The starting design is a nanobody (VHH) that lies across the strands and adjoining loops of its target, the cyclin-dependent kinases regulatory subunit from Pezizomycotina. Every structure and binding outcome here is computed, and none comes from a measurement.

Target: MEKTSARQRRPRLLTDKERDRLEEFVDLIHYSDRYSDKQYEYRHVMLPKQMLKQIPKDYFDTETGTLKILHEEEWRGLGITQSLGWQHYEIHAPEPHILLFKRPKNFQTNAQ

Starting design: EVQLLESGGGEVQPGGSLRLSCAASGFTVSDAFMSWYRQAPGKQREWVSIIFPGGSTLYAESVKGRFTISRDNAKNTLYLQMSSLRAEDTAVYYCARMPFTSNPMRGGGNTYWGQGTLVTVKP

This is the structural model for those sequences.
């Protein structure tokens, strides 16, 4: 299922200070193996819970308190490192430190 | 040593229900990303469901609303409750411990698989 809210807003890039505060968490980000259905590959990415406290408030939905659907520049700015084609597609509300990614099953990358 | 032993498979009529079990040893299921996969004859193995260490769950679209993943931490056992079964659910079902890594460019290590349990939904 695709959420369209991220597509309707401009990416909010981190300042240097914000980036510095997040740098200590980059090596603590965890990436699942890929899993797939007929149309898509999926991956979930798990941020350290303490990291959420350092992410700028602009990245959160004020009504729900969860992260917004992030643009690629935004989640890469947080330190999430993965190959091309991945889209943050859904907020996992029960455990909001887990980001859900998908890409088309036939995406042309041999590195991932 | 990690072991996963599935049970509970069998034959069932369309619309029926089954509960699969996966007894785990060598690790604690509540500390792991536990999942179910299935493989129909001649098809690729496909993901069915995952339960995260925190207890939340995620489902493949084809089974959402019909299957429920759960665990009993005291018995170190993973479950898949299947209902409203259809002919296309016929497959060998596998319990798995999903790997993860801090570096996705190098892969996450090996998924540990059970031997599988056959579910046949009669046409």
């Amino acid at each position: 299922m695709e959420k369209t809210s991220a597509r309707q807003r401009r990416p909010r890039l981190l300042t240097d200070k914000e980036r510095d505060r997040l740098e200590e968490f980059v090596d603590l980000i965890h990436y699942s193996d890929r899993y797939s259905d007929k149309q898509y590959e999926y991956r979930h990415v798990m941020l350290p819970k303490q990291m959420l406290k350092q992410i700028p408030k602009d990245y959160f939905d004020t009504e729900t308190g969860t992260l917004k659907i992030l643009h690629e520049e935004e989640w890469r700015g947080l330190g999430i490192t993965q190959s091309l084609g991945w889209q943050h597609y859904e907020i996992h509300a029960p455990e909001p430190h887990i980001l859900l990614f998908k890409r088309p099953k036939n995406f042309q990358t041999n590195a991932q | 040593e990690v072991q996963l032993l599935e049970s509970g498979g069998g034959e069932v009529q369309p619309g029926g229900s089954l509960r699969l079990s996966c007894a785990a040893s060598g690790f604690t299921v509540s500390d792991a990303f536990m999942s179910w996969y299935r493989q129909a004859p001649g098809k690729q193995r496909e993901w069915v469901s995952i339960i995260f260490p925190g207890g939340s769950t995620l489902y493949a679209e084809s089974v959402k609303g019909r299957f429920t993943i759960s665990r009993d931490n005291a018995k170190n056992t993973l479950y898949l409750q299947m209902s409203s079964l259809r002919a296309e659910d016929t497959a060998v079902y596998y319990c798995a411990r999903m790997p993860f890594t801090s570096n996705p460019m190098r892969g996450g290590g090996n998924t540990y698989w059970g031997q599988g349990t056959l579910v046949t939904v009669k046409p």

Numbering runs sequentially along each chain and follows no antibody scheme. Target residues are marked as such, and all others belong to the binder.

In CDR1, Phe33 rests on target His44 and Met46. In CDR2, Phe52 meets target His44, His92 and Ile98, Ser56 hydrogen-bonds to target His92 and Glu95, and Leu58 touches target Leu100. CDR3 pairs backbone to backbone with target Asp33 and Tyr31 through Pro99 and Thr101, with Phe100 lying on target His30. Framework Trp47 and CDR3 Met98 both contact target Tyr35.

Each variant is compared with the template, the best design so far, from which it is made.

## Variant 1: S102L

S102L is predicted to weaken binding. In CDR3, Ser102 only grazes target Asp27, Ile29, His30 and Tyr31, whereas leucine settles against target His30. That contact may not repay the cost of a larger, nonpolar side chain at a partly polar edge. Ser102 stays.

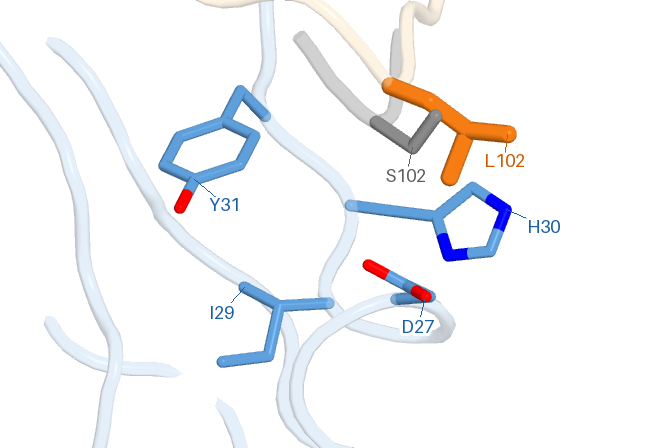
S102L beside target Asp27, Ile29, His30 and Tyr31, with the old side chain gray, the new one orange and target residues blue. Throughout, dashed lines are the polar contacts of just the one model drawn; the description keeps to bonds found in a majority of the models.

## Variant 2: T101S

With T101S, predicted affinity falls. Either residue makes the CDR3 backbone hydrogen bond to target Tyr31, and the variant adds one from the Gly108 backbone to target Asp33. The contacts do not explain the loss, though threonine's branched side chain may help hold this stretch extended. The change is dropped.

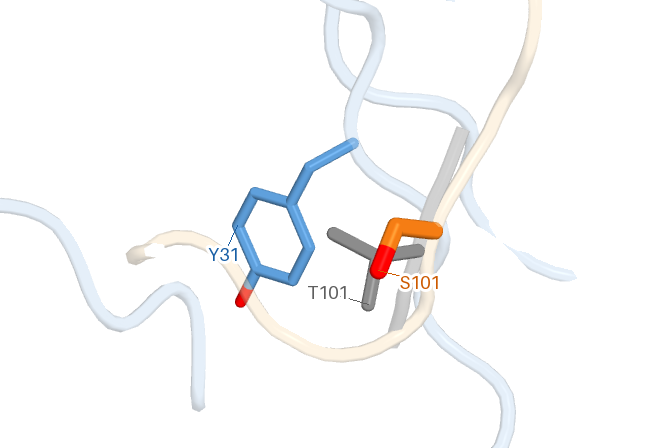
T101S next to target Tyr31.

## Variant 3: L58I

L58I is predicted to strengthen binding. Isoleucine keeps this CDR2 position's contact with target Leu100 and also reaches target Tyr35. Ile50 joins it on that ring and framework Glu46 gains a salt bridge to target Lys38, while the Gly54 backbone loses its hydrogen bond to target Glu95. Branching closer to the backbone seems to give a better nonpolar fit around the tyrosine. This variant becomes the template.

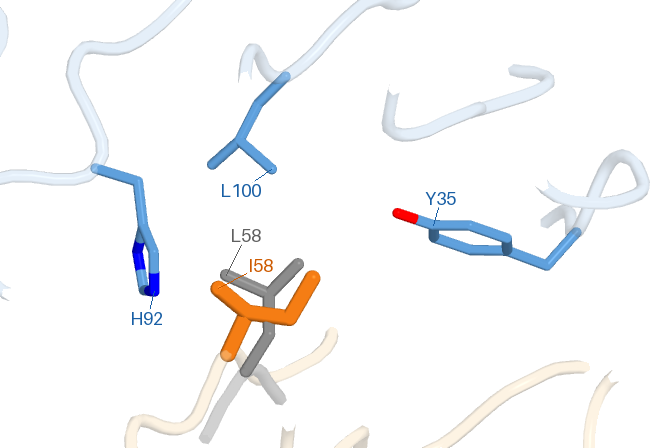
L58I with target Tyr35, His92 and Leu100.

## Variant 4: F52S+P104W

F52S+P104W is predicted to be severely damaging. In CDR2, serine trades the ring's packing against target His44, His92 and Ile98 for a hydrogen bond to target Glu95. In CDR3, tryptophan keeps proline's contact with target Tyr31 and spreads onto target Thr81, Gln82, Ser83 and Gln112. Losing the central ring is a plausible cause, but the changes are not tested separately, and neither is kept.

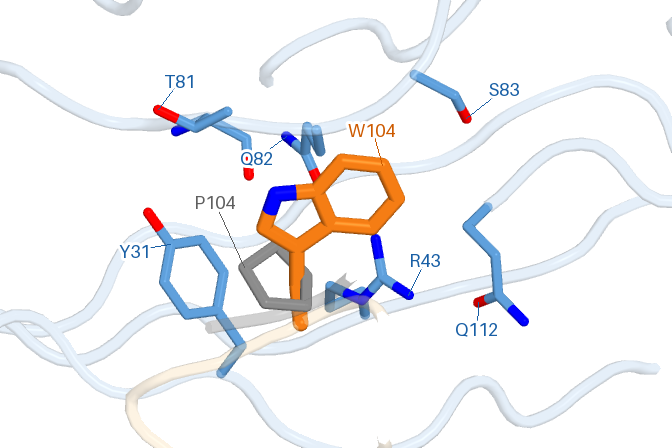
P104W among target Tyr31, Arg43, Thr81, Gln82, Ser83 and Gln112.

## Variant 5: F52M

F52M is predicted to impair binding. Methionine touches target Ile98 and Leu100 but gives up target His44 and His92, which suggests that a flat ring suits those histidines better than a flexible chain. Framework contacts also go: Tyr37 with target Tyr35, Gln44 with target Lys105, and Glu46 with target Lys38. The template keeps Phe52.

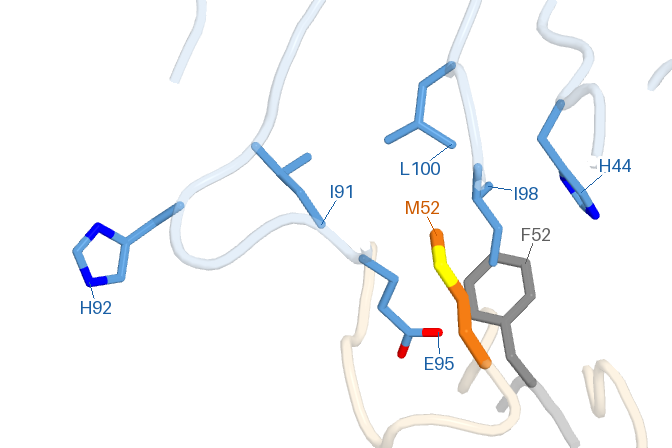
F52M near target His44, His92, Ile98 and Leu100.

## Variant 6: F33I+N103E

F33I+N103E is predicted to be tolerated, with no clear gain. Isoleucine in CDR1 holds target His44 but no longer reaches target Met46, and Ile58 slips off target Tyr35. In CDR3, Asn103 only brushes target Tyr31, and glutamate finds no lasting partner. Both positions may be permissive, unless the two effects cancel. The template is unchanged.

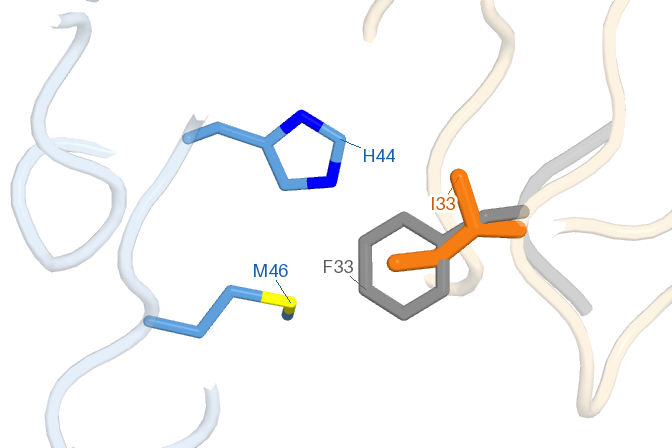
F33I beside target His44 and Met46.

## Variant 7: S56G+G109A

Predicted affinity falls sharply with S56G+G109A. The variant cannot be placed reliably on the target, so its contacts are unknown. Glycine removes the CDR2 hydroxyl at a position that hydrogen-bonds to target His92 and Glu95, while alanine adds bulk where CDR3 passes target Asp33. The lost serine is the likelier cause, but the loop may also need glycine's flexibility at 109. Both changes are discarded.

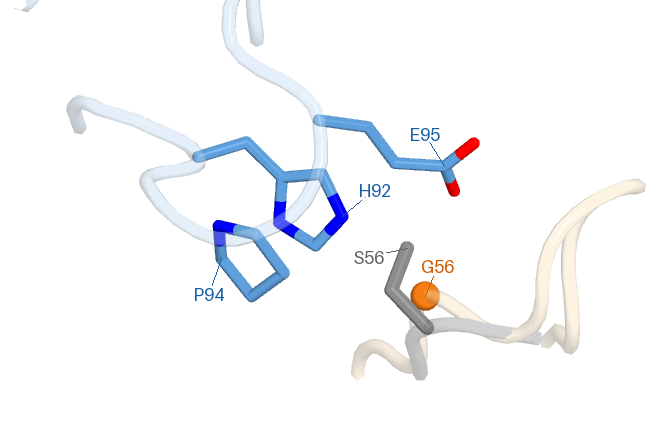
S56G with target His92, Pro94 and Glu95, the variant superimposed on the template's pose.

## Variant 8: T111P

T111P is predicted to weaken binding greatly. Thr111, late in CDR3, makes only glancing contact with target Asp33, and proline has no stable contact. So small a difference cannot account for the result. Proline restricts the backbone and lacks an amide hydrogen, so it may distort the base of the loop. Thr111 remains.

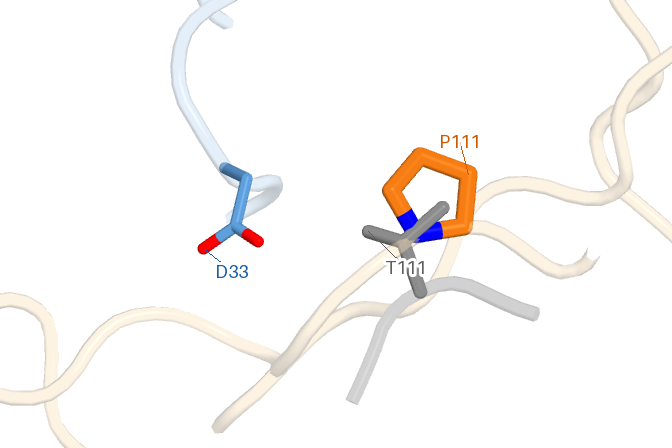
T111P near target Asp33.

## Variant 9: P104G

P104G is predicted to be damaging. The proline ring lies against target Tyr31, whereas glycine makes a backbone hydrogen bond to target Arg43. Met105 picks up target Thr81 and Ser83, but the framework's links to target Lys38 and Lys105 disappear. Proline probably supplies both packing and stiffness to this part of CDR3, and it is retained.

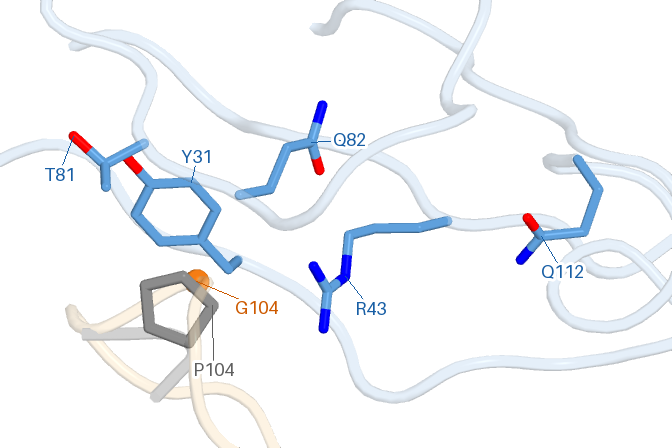
P104G with target Tyr31, Arg43, Thr81, Gln82 and Gln112.

## Variant 10: G55K

With G55K, predicted affinity drops steeply. Gly55 in CDR2 sits at the fringe of target Glu95. Lysine hydrogen-bonds to that residue through its backbone, but forms no salt bridge despite the opposite charge. Tyr37, Gln44 and Glu46 lose their target partners, which suggests that a side chain here reshapes the turn and shifts the binder. The template keeps glycine.

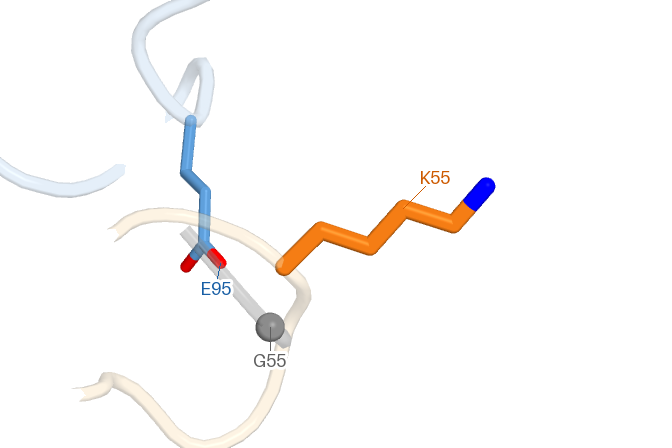
G55K beside target Glu95, with the old binder superimposed on the new pose.

## Variant 11: F52Y

F52Y is predicted to impair binding severely. Tyrosine adds only a hydroxyl to the ring that sits among target His44, His92 and Ile98, yet no dependable pose emerges. There are thus no new contacts to interpret, but the site may lack room or a partner for a buried polar group. Phe52 stays.

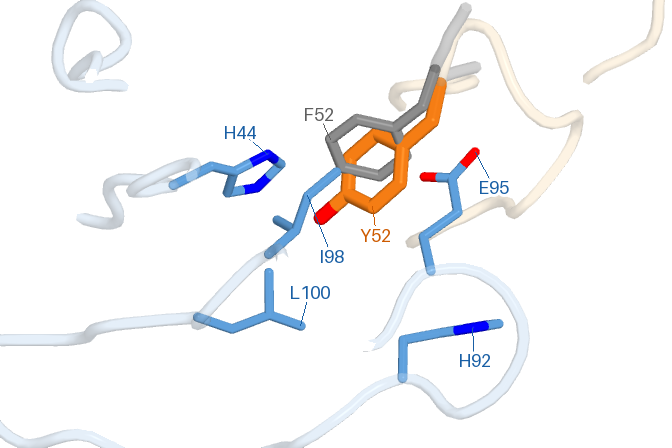
F52Y with target His44, His92, Glu95, Ile98 and Leu100.

## Variant 12: T57Y

T57Y is predicted to be advantageous. Threonine and tyrosine alike make only marginal contact with target His92, so direct contacts do not explain the gain. Nearby, Ile50 now reaches target His44, hinting that the change acts through the way CDR2 is seated. Tyr57 joins Ile58 in the template.

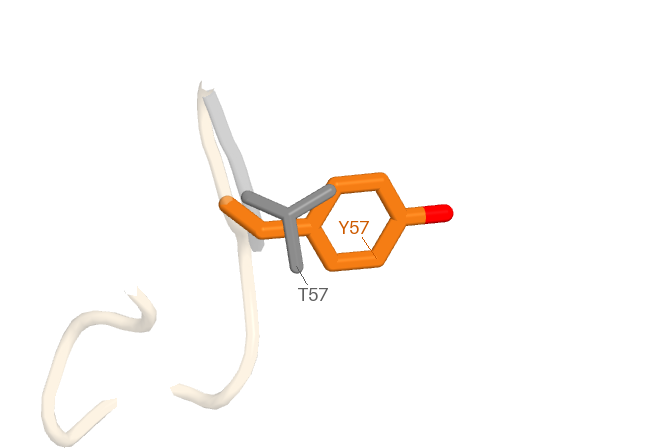
T57Y, with no target residue close enough to be drawn.

## Variant 13: S102L

Repeated on the present template, S102L is again predicted to weaken binding. Leucine replaces serine's light touch with packing against target Leu28 and His30, while Tyr37, Gln44 and Glu46 lose their target contacts. Bulk at this edge may be accommodated at the expense of the fit elsewhere. The change is not adopted.

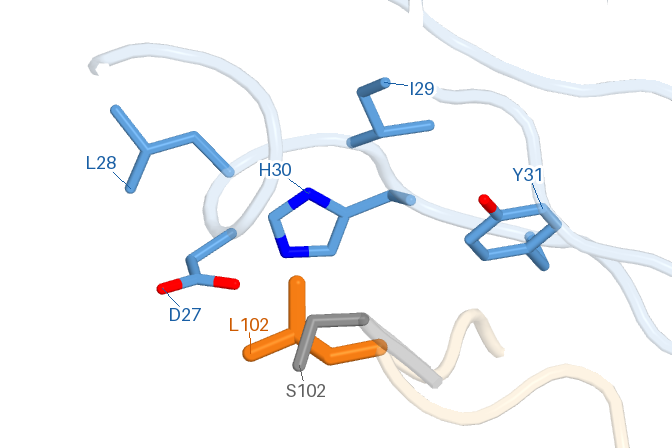
S102L along target Asp27, Leu28, Ile29, His30 and Tyr31.

## Variant 14: G55F

G55F is predicted to be highly damaging. Like lysine, phenylalanine turns a faint contact with target Glu95 into a backbone hydrogen bond, and the same framework contacts vanish. When a charged and an aromatic side chain behave so similarly, the likely explanation is that the turn needs glycine's backbone freedom. Gly55 is kept.

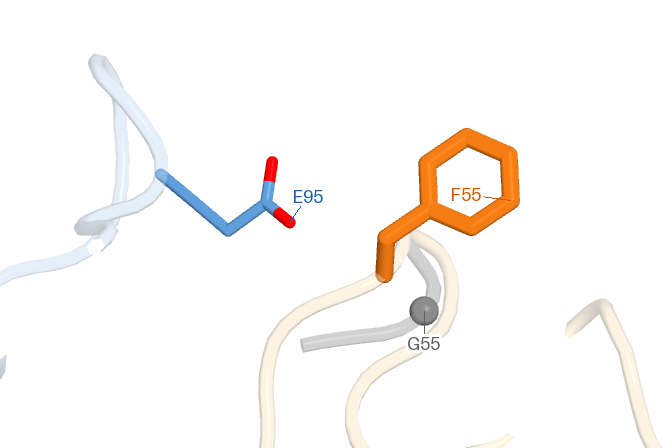
G55F beside target Glu95, with the old binder overlaid on the new pose.

## Variant 15: P99H

P99H leaves predicted affinity about level. Histidine lies against target Asp33 as proline does, and adds a backbone-to-backbone hydrogen bond that the template lacks. Thr111 gains a hydrogen bond to the same aspartate as Gly108 loses one, so CDR3 appears to exchange interactions of similar worth. The template retains Pro99.

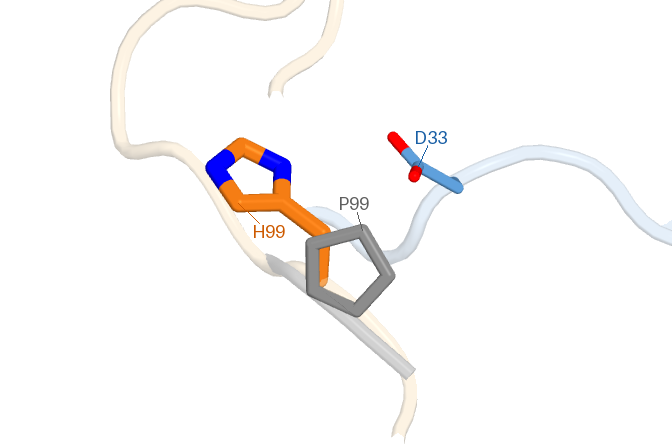
P99H next to target Asp33.

## Variant 16: F100V+T101S

F100V+T101S is predicted to improve binding. Where Phe100 leans on target His30, the smaller valine nestles against target Tyr31, Ser32 and Met46. Ser101 preserves the backbone hydrogen bond to target Tyr31. The new packing and the earlier result for T101S point toward valine, although this pair alone cannot assign the credit. Both changes enter the template.

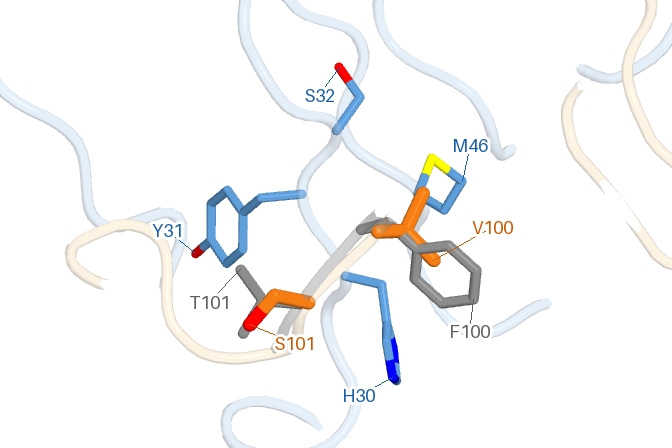
F100V+T101S with target His30, Tyr31, Ser32 and Met46.

## Variant 17: F33Y

F33Y is predicted to be neutral for binding. Tyrosine covers target His44 and Met46 just as phenylalanine does, and its hydroxyl gains no partner. This CDR1 site apparently has room for the extra polar group, in contrast to position 52. Phe33 remains in the template.

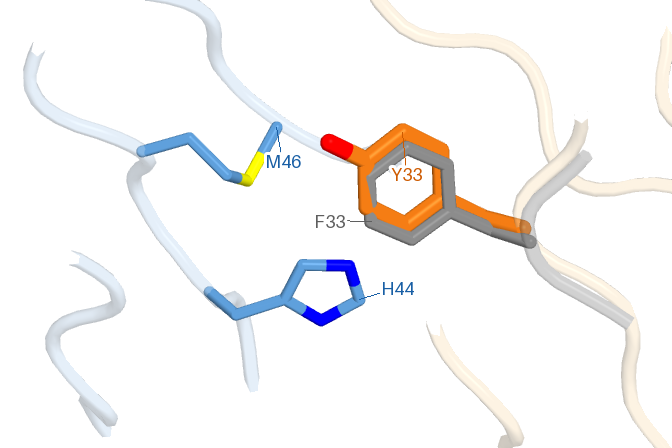
F33Y against target His44 and Met46.

## Variant 18: I58L+P99S

Predicted affinity falls with I58L+P99S. Leucine keeps target Leu100 but exchanges target Tyr35 for target His92, and Ile50 comes away from target Tyr35 and His44. Serine replaces proline's packing on target Asp33 with a backbone hydrogen bond. The thinner cover on the tyrosine fits the earlier preference for Ile58, though Ser99 may contribute. Neither change is carried forward.

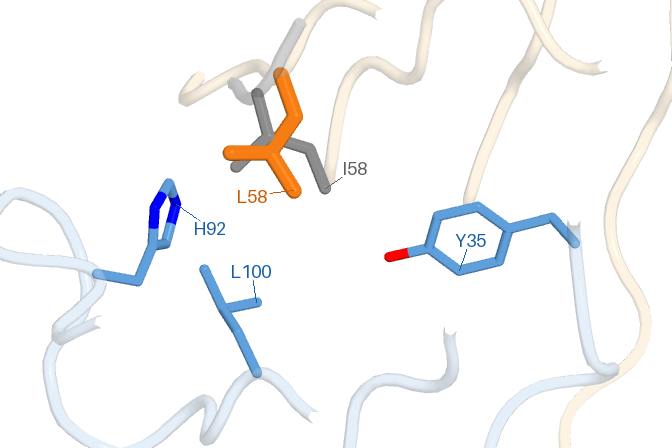
I58L with target Tyr35, His92 and Leu100.

## Variant 19: V100F

V100F is predicted to weaken binding substantially. The restored ring contacts target His30 and Ser32, giving up valine's packing on target Tyr31 and Met46. Because Ser101 is unchanged, this variant isolates the value of valine alongside that serine. A compact, branched residue probably suits both the available space and the extended backbone. Val100 stays.

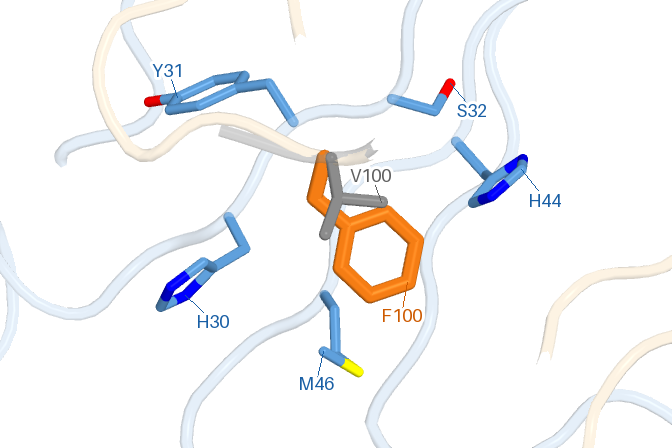
V100F among target His30, Tyr31, Ser32, His44 and Met46.

## The resulting design

The best design overall is variant 16, which carries T57Y+L58I+F100V+T101S. It is predicted to bind far more strongly than the starting design, and its interface is modelled with confidence.

Final design: EVQLLESGGGEVQPGGSLRLSCAASGFTVSDAFMSWYRQAPGKQREWVSIIFPGGSYIYAESVKGRFTISRDNAKNTLYLQMSSLRAEDTAVYYCARMPVSSNPMRGGGNTYWGQGTLVTVKP

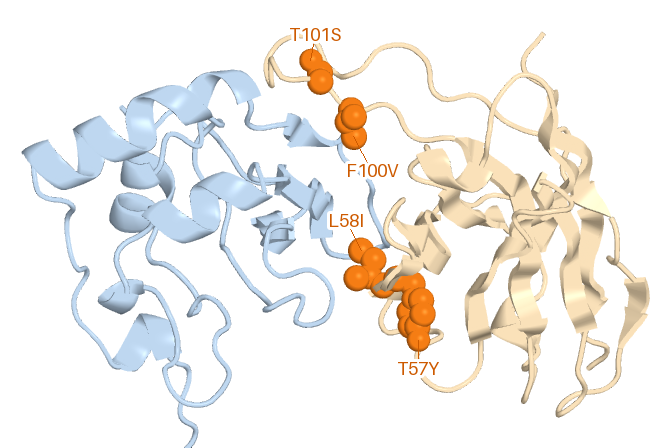
The whole final complex, with the target pale blue, the binder pale orange and the side chains that differ from the start as orange spheres.

## What this target wants

The predictions favor close nonpolar packing around target Tyr35 and His44. Tyr37, Trp47, Ile50, Ile58 and Met98 surround the tyrosine, with isoleucine preferred to leucine at 58. Among target His44, His92 and Ile98, phenylalanine is the best residue tried at 52. Position 33 is more forgiving and accepts either phenylalanine or tyrosine. Tyrosine is favored at 57, probably for an indirect reason.

Along target His30 to Asp33, the models favor a compact valine at 100, a backbone hydrogen bond from 101, a small residue at 102 and proline at 104. Serine at 101 has no demonstrated benefit of its own, and position 99 accepts histidine as well as proline. Polar contacts complete the modelled interface: Ser56 with target His92 and Glu95, Glu46 with target Lys38, and Lys64 with target Glu90.

The predictions argue against bulky residues at 55, 100 or 102, against methionine or tyrosine at 52, and against glycine at 104 or proline at 111. Removing Ser56 also looks risky, though it is tested only in a pair. A new local contact is a poor guide by itself, since several variants gain one while losing framework contacts, and their predicted affinity falls.